Mutating a nanobody against L-dopachrome isomerase

The target is L-dopachrome isomerase from Protostomia: MPTLTINTNLPASSIPNDFLKTTANVVAASLGKPLSYVVVHISPGQLMSFGATDEPCAIANLYSIGCLSPKENKKHSAALFEHIEKVLGIKGNRMYINFIDLPATDVGYSGKTFAG

The starting nanobody, numbered sequentially rather than by an antibody scheme, is: QVQLVESGGGSVQPGESLRLSCQASGRGFSKLDMAWYRQAPGKQRELVARIDWADATTYGDSAWGRFTISRDNTRNTVYLQMTSLNVEDTAVYYCNGVSGPFDRRSPSKTYWGRGTQVTVSS

In silico complex, binder last:
Amino acid sequence: MPTLTINTNLPASSIPNDFLKTTANVVAASLGKPLSYVVVHISPGQLMSFGATDEPCAIANLYSIGCLSPKENKKHSAALFEHIEKVLGIKGNRMYINFIDLPATDVGYSGKTFAG
Amino acid sequence: QVQLVESGGGSVQPGESLRLSCQASGRGFSKLDMAWYRQAPGKQRELVARIDWADATTYGDSAWGRFTISRDNTRNTVYLQMTSLNVEDTAVYYCNGVSGPFDRRSPSKTYWGRGTQVTVSS
Repeated sequence: MPTLTINTNLPASSIPNDFLKTTANVVAASLGKPLSYVVVHISPGQLMSFGATDEPCAIANLYSIGCLSPKENKKHSAALFEHIEKVLGIKGNRMYINFIDLPATDVGYSGKTFAG
Repeated sequence: QVQLVESGGGSVQPGESLRLSCQASGRGFSKLDMAWYRQAPGKQRELVARIDWADATTYGDSAWGRFTISRDNTRNTVYLQMTSLNVEDTAVYYCNGVSGPFDRRSPSKTYWGRGTQVTVSS
């Protein structure tokens, strides 16, 4: 944890080979969380529309244990939208990022929760 | 907030064993990811072993199969049991702690000890 999930109608061939690594670094840097705990998952080739059109679009969810205050989310939004437009070409008005704060009790890891 | 103090270093002959200890003072030891790093003269600091807050372990290439990391949260201590030591293991060994993924405030904090010398020579 953190986890970033992305669904997009872009074809898999449009996803750069290093996308998972570069995106994980952006997530870790923005949240101030250790890179080794960051998961990035992208699902290309999805049947989607945005504003009733099928031009390139995406839906993303960023899950984190804290570090998602309203002020911090403005920073995360700026960093992630800049990165995704630069590397995928998806315009900022063609995607949403949902910020989902999870309690430590609600995240499993290594047969435990982050609350113990 | 957390201070790390290593001990157990010293001089040994090839093939011998040593056990390093790292004592943490302050709050929150059980929530830290703990690690041992080492640095030989003229070389970069490298990971030897890591044990996370959930007791999952990772070993660096040079330590695999010979060294064991463990922790005791009741004593705020992390250990490195080193066996089959050779001359190439001569280095300063550093204790490391990272407040990691469940710190609700950014950024995560990193703590380093002063290091303890291990010398392997015949």

All structures and binding effects here are computed predictions, not measurements.

Hypothetically, would p.Pro101Ile + p.Asp103Asn + p.Arg105Ser, all in CDR3, make this nanobody worse or better at binding? Better, the prediction says. Ile101 keeps proline's backbone hydrogen bond to target Lys33 and its contact with target Tyr37, while exchanging target Phe114 for Met1. Asn103 preserves a backbone bond to the same lysine, and Ser105, like the arginine, only grazes target Cys67. These contacts single out no cause. The mutant becomes the template, the best design so far, on which new mutations are made.

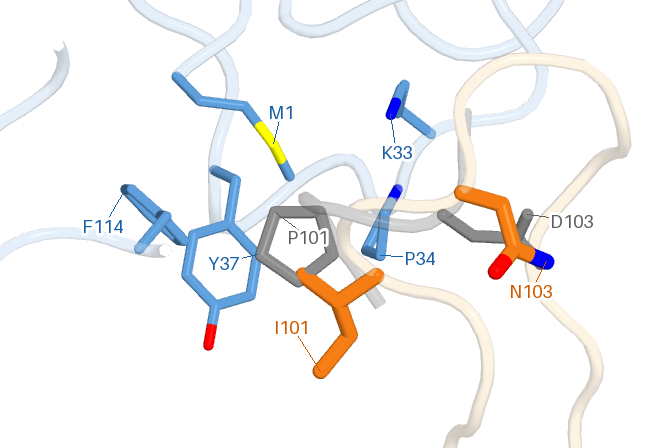
The binder's p.Pro101Ile + p.Asp103Asn, with old side chains gray and new ones orange, beside target Met1, Lys33, Tyr37 and Phe114 in blue. Each close-up shows one of several predicted models, with close polar atoms joined by dashes; the text goes by what most predictions agree on, which may be fewer bonds.

In your opinion, does p.Asp52Trp + p.Ala54Met + p.Ile101Tyr push affinity up or down? Down, and steeply, as modelled. In the template, CDR2 residues Asp52 and Ala54 lie against target Tyr109, with a hydrogen bond from the aspartate, while Ile101 meets target Met1 and Tyr37. The mutant cannot be placed reliably on the target. All three replacements are bulkier, so crowding is a plausible guess.

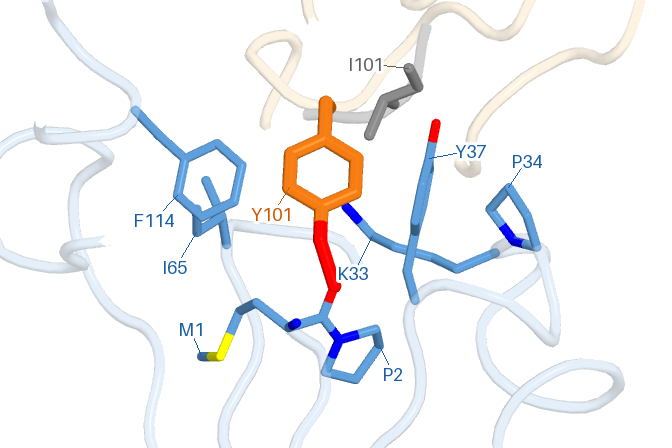
The site of p.Ile101Tyr, with target Met1, Lys33, Pro34, Tyr37 and Phe114.

Does p.Asp52Trp + p.Asn103Trp weaken binding? Yes, predicted binding falls sharply. Again no trustworthy pose emerges, so we cannot follow the template's hydrogen bonds to target Tyr109 and Lys33. Tryptophan at binder position 52 is common to this mutant and the previous one, which makes it a suspect, though it is never tested alone.

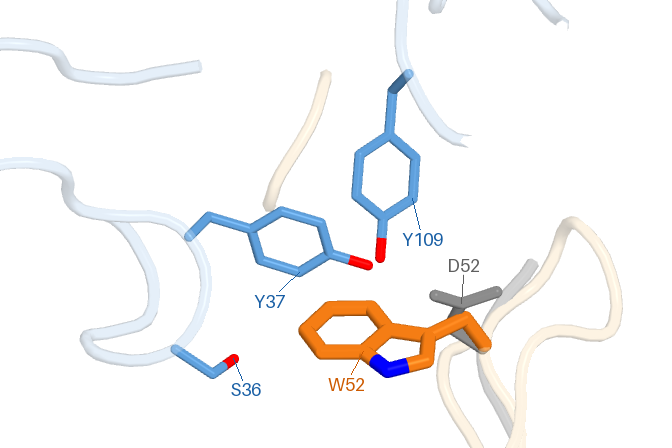
The p.Asp52Trp mutation, laid onto the template's pose, near target Ser36, Tyr37 and Tyr109.

Should we worry that p.Val98Lys + p.Phe102Leu might harm binding? Yes, binding is predicted to worsen. Lys98 rests on target Pro34, which valine hardly reached, and the binder's Ile101 gains contact there too. Leu102 still meets target Phe114. Perhaps leucine is a poor substitute for one aromatic ring against another, or the lysine's charge is costly beside a nonpolar proline. Added contacts do not guarantee improvement.

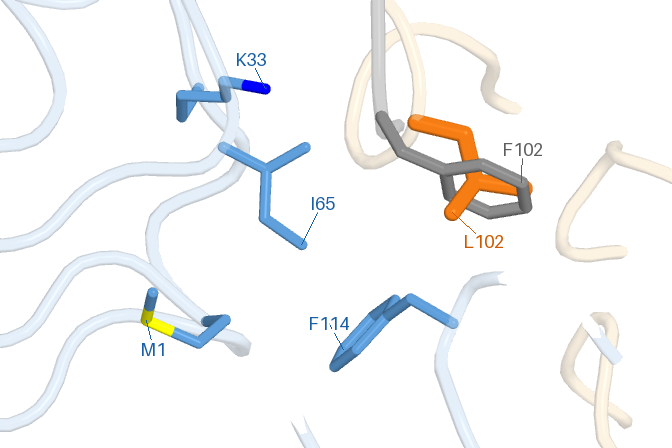
A close view of p.Phe102Leu among target Met1, Lys33, Ile65 and Phe114.

After p.Trp53Phe + p.Asn103Asp + p.Arg104Gly, does the nanobody bind more or less avidly? Far less avidly, by prediction. The template's Arg104 lies against target Gly66, forms a salt bridge with target Asp101, and hydrogen-bonds to the backbones of target Leu102 and Cys67. Glycine keeps only the Cys67 bond, which needs no side chain. Phe53 touches target Tyr37 but lacks tryptophan's hydrogen-bonding NH, and Asp103 loses the backbone bond to target Lys33. Any of these losses could contribute.

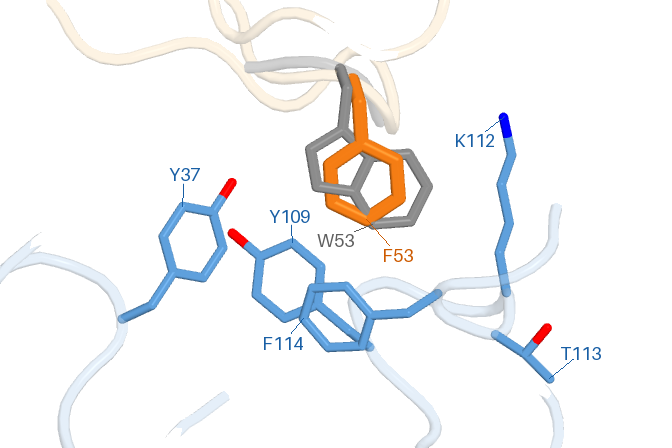
The binder's p.Trp53Phe beside target Tyr37, Tyr109 and Phe114.

Would p.Phe102Val + p.Arg104Ile + p.Ser106Pro make for a worse binder or a better one? A much worse one is expected. Ile104 finds nonpolar contact with target Ile65 and Gly66 but gives up all of arginine's polar links. Val102 stays on target Phe114, and Pro106 loses serine's faint touch on target Cys67. Greasy contact seems a poor trade for the salt bridge and hydrogen bonds, although proline may also distort the loop.

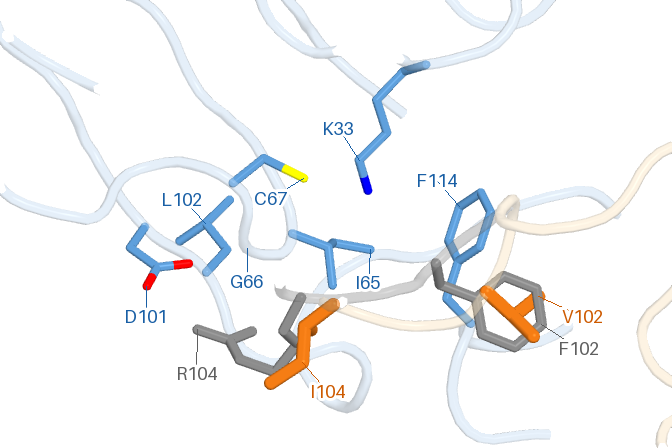
The sites of p.Phe102Val + p.Arg104Ile, with target Ile65, Gly66, Asp101 and Phe114.

Which way would you say p.Ala56Leu + p.Ser106Glu moves affinity? Down, according to the computation. Both positions sit at the rim. Leu56 skims target Tyr109 as well as the Ser110 that alanine skimmed, and Glu106, like serine, hardly reaches target Cys67. Meanwhile the binder's Ala54 comes off target Tyr109, so the larger leucine may disturb CDR2 without earning a firm contact itself.

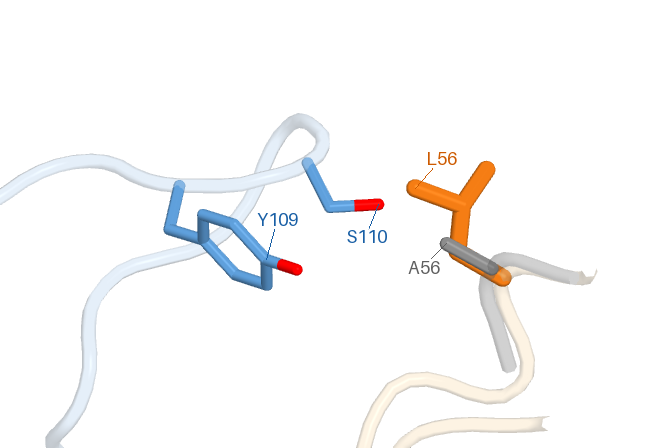
A close view of p.Ala56Leu near target Tyr109 and Ser110.

Is binding weakened by p.Phe102Tyr + p.Arg104Tyr? Yes, severely, in the prediction. Tyr102 still lies on target Phe114, but of arginine's contacts Tyr104 retains only the backbone bond to target Cys67. A neutral ring cannot supply a salt bridge to target Asp101, which probably matters. The binder's Trp53 also loses its hydrogen bond to target Tyr37 while gaining contact with target Lys112.

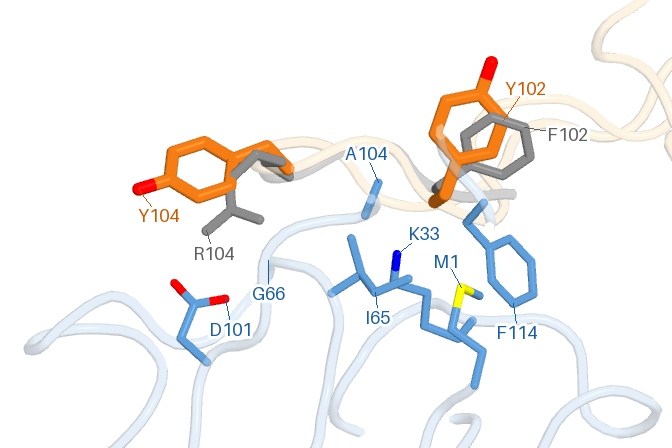
The binder's p.Phe102Tyr + p.Arg104Tyr among target Ile65, Gly66, Asp101 and Phe114.

Is there reason to fear p.Ile101Leu + p.Phe102Val + p.Pro107Thr? Yes, binding is predicted to be far poorer. Leu101 keeps the links to target Lys33 and Tyr37 and trades target Met1 for Pro34. Val102 and Thr107 hold their predecessors' partners, target Phe114 and Gly32. The contacts do not explain so large a drop, though losing an aromatic surface and proline's rigidity might.

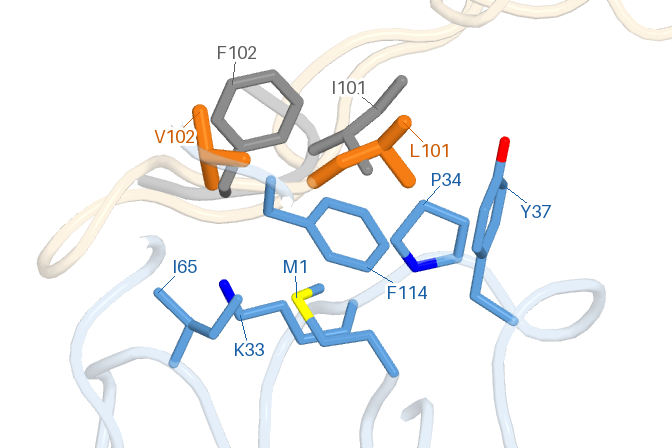
The sites of p.Ile101Leu + p.Phe102Val, with target Met1, Pro34, Tyr37 and Phe114.

With p.Asp52Glu + p.Ala54Ile, is the target held more or less tightly? More tightly, as modelled. Glu52, one carbon longer than aspartate, keeps the hydrogen bond to target Tyr109 and adds one to target Tyr37. Where alanine met only target Tyr109, Ile54 also covers Ser110 and Lys112. The binder's Trp53 loses its Tyr37 bond and Tyr109 contact, but its Ile101 and Phe102 gain target Pro34 and Ile65, respectively. Modest extra reach seems to suit CDR2, though neither mutation can claim the credit alone. This is the new template.

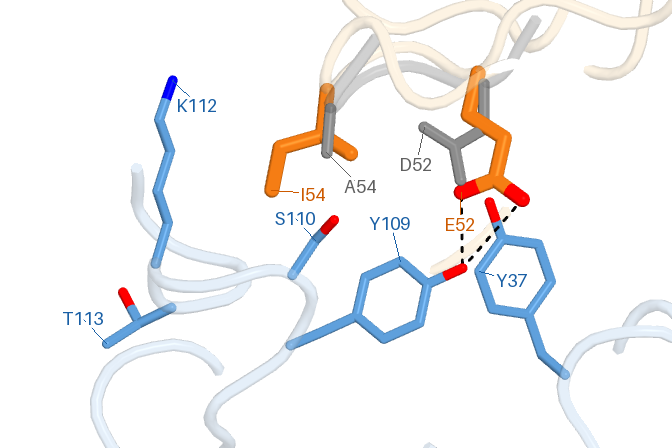
A close view of p.Asp52Glu + p.Ala54Ile beside target Tyr37, Tyr109, Ser110 and Lys112.

Suppose we make p.Leu32Phe + p.Arg50Lys: is binding worse or better? Better, by prediction. Binder position 32, in CDR1, has no stable target contact before or after. Lys50, in CDR2, just brushes target Ser36, where arginine had no steady partner, and the binder's Ile101 even loses its backbone bond to target Lys33. The contacts leave the gain unexplained. Both mutations are carried into the template.

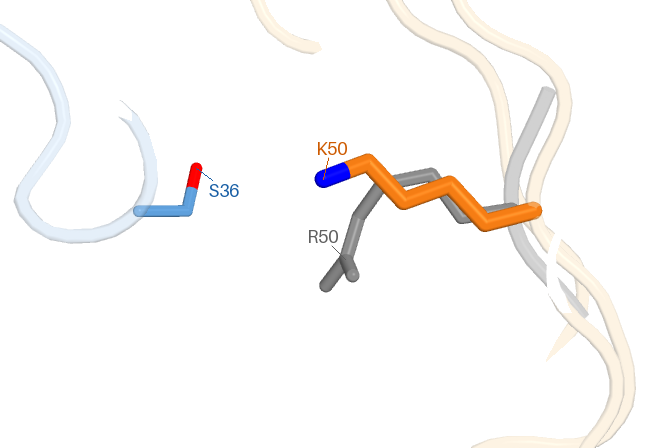
The binder's p.Arg50Lys near target Ser36.

What is your view of p.Asn103Leu + p.Arg104Ser: affinity up or down? Computed affinity goes a long way down. The backbone bonds to target Lys33 and Cys67 both survive, but short, neutral Ser104 loses arginine's contacts with target Gly66, Asp101 and Leu102. This suggests that holding the loop's backbone in place is not enough without the long, charged side chain.

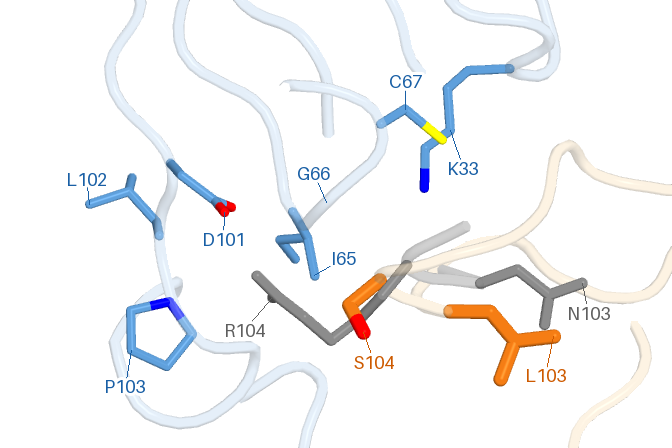
The sites of p.Asn103Leu + p.Arg104Ser, with target Lys33, Gly66, Cys67, Asp101 and Leu102.

Does p.Trp53Leu + p.Phe102Val loosen binding? Yes, it is expected to. In the current template, Trp53 hydrogen-bonds to target Tyr37 and leans on target Phe114, whereas Leu53 merely grazes the tyrosine. Val102 retains target Ile65 and Phe114. The binder's Ile54 swaps packing on target Lys112 for a backbone bond, and its Ile101 regains the bond to target Lys33, but these apparently do not repay the loss of two aromatic side chains.

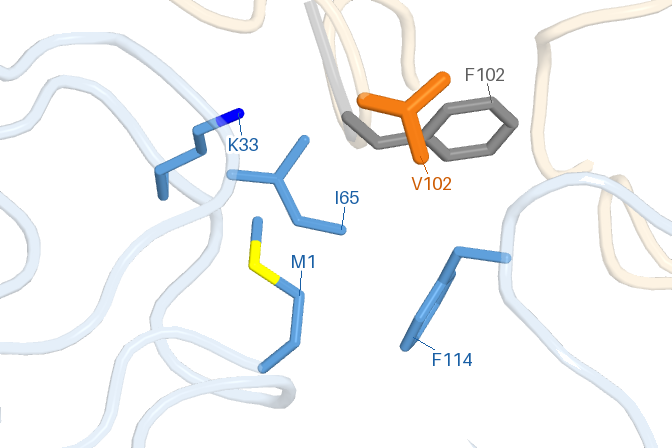
A close view of p.Phe102Val among target Met1, Lys33, Ile65 and Phe114.

Should p.Ile54Ala + p.Ile101Phe + p.Asn103Asp make us nervous? Yes, predicted binding suffers badly. Ala54 keeps target Lys112 but lets go of Ser110, and Asp103 keeps the backbone bond to target Lys33. Phe101 actually adds a bond to that lysine and contact with target Phe114. Two of these mutations restore starting residues, so undoing earlier gains may be part of the cost, but the contacts hardly account for its size.

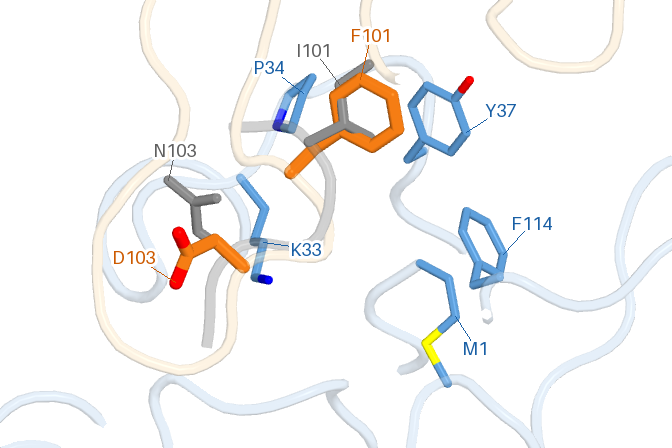
The binder's p.Ile101Phe + p.Asn103Asp beside target Lys33, Pro34, Tyr37 and Phe114.

After p.Ile54Val + p.Pro107Asp, is binding more or less avid? Less avid, the model suggests. The smaller Val54 touches target Tyr109 and Ser110 instead of Ser110 and Lys112. Asp107 sits on target Gly32 as proline did, but brings a charge and a freer backbone. Either shorter reach in CDR2 or a looser CDR3 could be responsible.

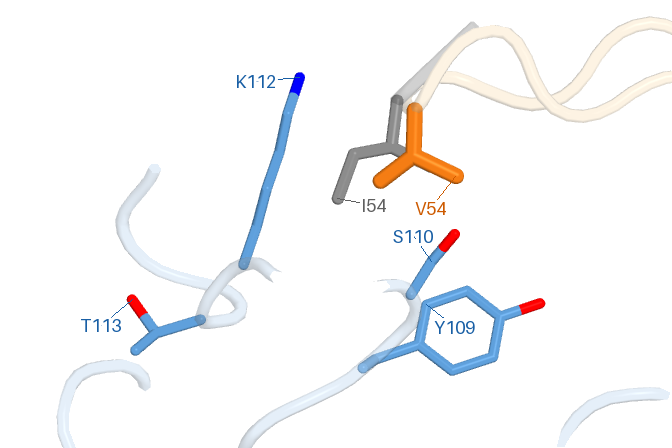
The site of p.Ile54Val, with target Tyr109, Ser110, Lys112 and Thr113.

Would the nanobody fare worse or better with p.Glu52Asp + p.Trp53Phe + p.Ile101Phe? Far worse, in predicted binding. The shorter Asp52 loses the hydrogen bond to target Tyr109, and Phe53 cannot make the one to target Tyr37. Phe101 keeps target Pro34 and Tyr37 and adds a backbone bond to Lys33, but the binder's Phe102 slips off target Ile65. Losing CDR2's bonds to both tyrosines is a likely contributor.

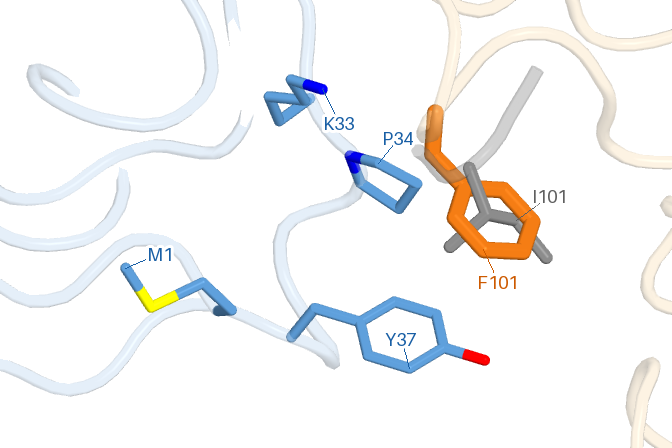
A close view of p.Ile101Phe among target Met1, Lys33, Pro34 and Tyr37.

Do you think p.Trp53Phe + p.Ile101Trp + p.Phe102Leu raises or lowers affinity? It lowers computed affinity greatly. Phe53 again lacks the bond to target Tyr37, while the binder's Leu102 keeps target Ile65 and Phe114. Trp101 gains target Phe114 and a backbone bond to Lys33, yet the binder's Asn103 loses its own bond to that lysine, and its Ile54 no longer nestles against target Ser110 and Lys112. The large ring may be accommodated at its neighbors' expense.

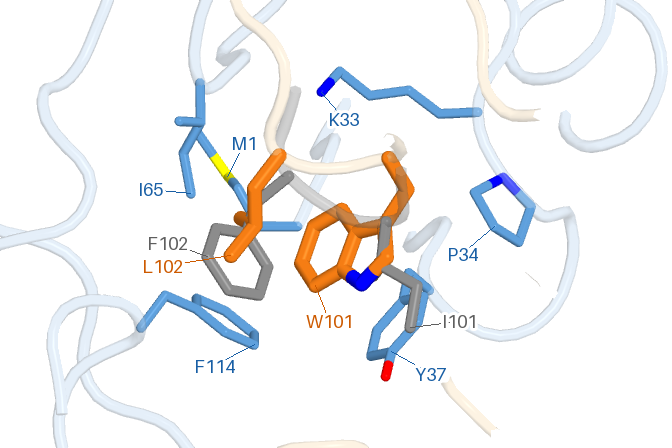
The binder's p.Ile101Trp + p.Phe102Leu beside target Lys33, Pro34, Tyr37, Ile65 and Phe114.

Does p.Ile54Pro + p.Ser106Val weaken the interaction? Yes, a large loss is predicted. Pro54 retains target Ser110 and Lys112, and Val106 gives up only a glancing touch on target Cys67. Elsewhere, however, the binder's Glu52 loses its hydrogen bond to target Tyr109, and its Phe102 leaves target Ile65. Proline restricts the backbone and has no amide hydrogen, so it may reshape CDR2.

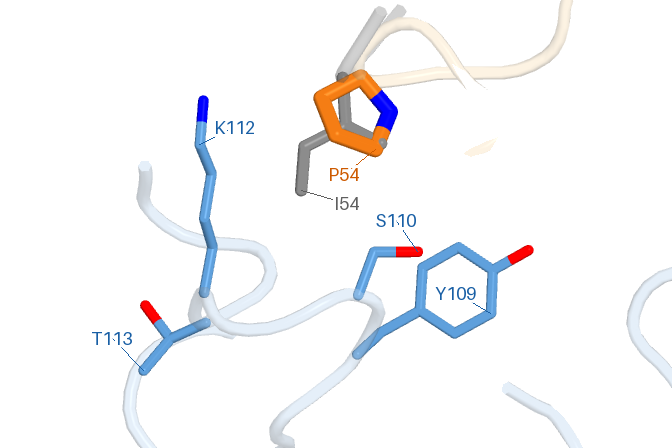
The site of p.Ile54Pro, with target Tyr109, Ser110, Lys112 and Thr113.

Need we be concerned about p.Phe102Ile + p.Arg104Gln? Yes, modelled binding is much weaker. Ile102 loses target Ile65 and scarcely reaches Phe114. Gln104, polar but uncharged, keeps none of arginine's interactions and only skims target Lys33 and Ile65. The binder's Ile101 and Asn103 also lose their links to target Pro34 and Lys33, as though this stretch of CDR3 were lifting away.

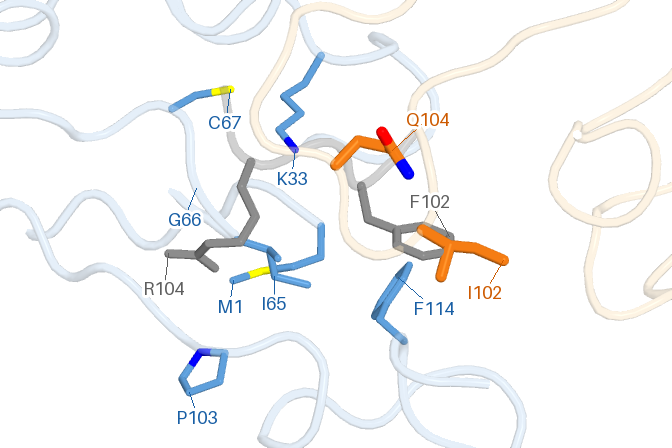
A close view of p.Phe102Ile + p.Arg104Gln among target Lys33, Ile65, Gly66, Cys67 and Phe114.

The best design overall, predicted to bind far better than the start, carries p.Leu32Phe + p.Arg50Lys + p.Asp52Glu + p.Ala54Ile + p.Pro101Ile + p.Asp103Asn + p.Arg105Ser. Its interface is modelled with confidence, and its sequence is: QVQLVESGGGSVQPGESLRLSCQASGRGFSKFDMAWYRQAPGKQRELVAKIEWIDATTYGDSAWGRFTISRDNTRNTVYLQMTSLNVEDTAVYYCNGVSGIFNRSSPSKTYWGRGTQVTVSS

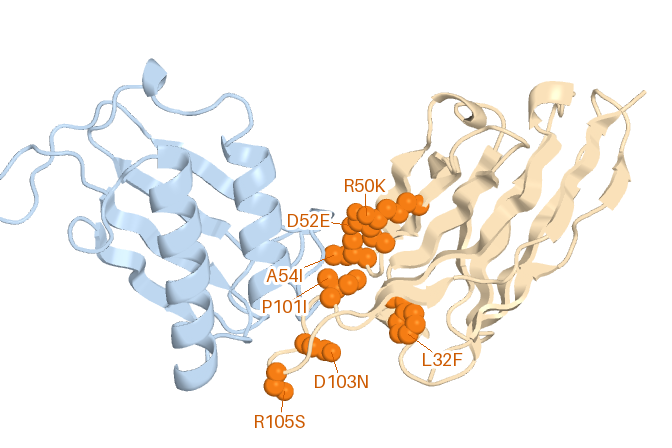
The whole final complex, with the target pale blue, the binder pale orange and the side chains that differ from the start as orange spheres.

What, then, does this target want? Since mutations always come in groups here, each preference is an inference. In CDR3, the predictions favor arginine at 104, long and positive enough to pair with target Asp101 and reach the backbone of target Leu102. They favor phenylalanine at 102 against target Ile65 and Phe114, and compact, branched isoleucine at 101 against target Pro34 and Tyr37. The binder's Asn103 and Ser108 add backbone bonds to target Lys33 and Gly32, with its Pro107 resting on that glycine.

In CDR2, they favor glutamate at 52 to bond with target Tyr109, tryptophan at 53 to span target Tyr37 and Phe114, and isoleucine at 54 to cover target Ser110 and Lys112. The binder's Asp33, in CDR1, also bonds to target Tyr37 but is never varied, while its Phe32 and Lys50 help as a pair for no evident reason.

The predictions disfavor every mutant that replaces the binder's Arg104, Phe102, Trp53 or Pro107, as well as those with an aromatic ring at 101, tryptophan at 52 or proline at 54. They reward keeping the arginine and the aromatic residues in place and making modest adjustments around them.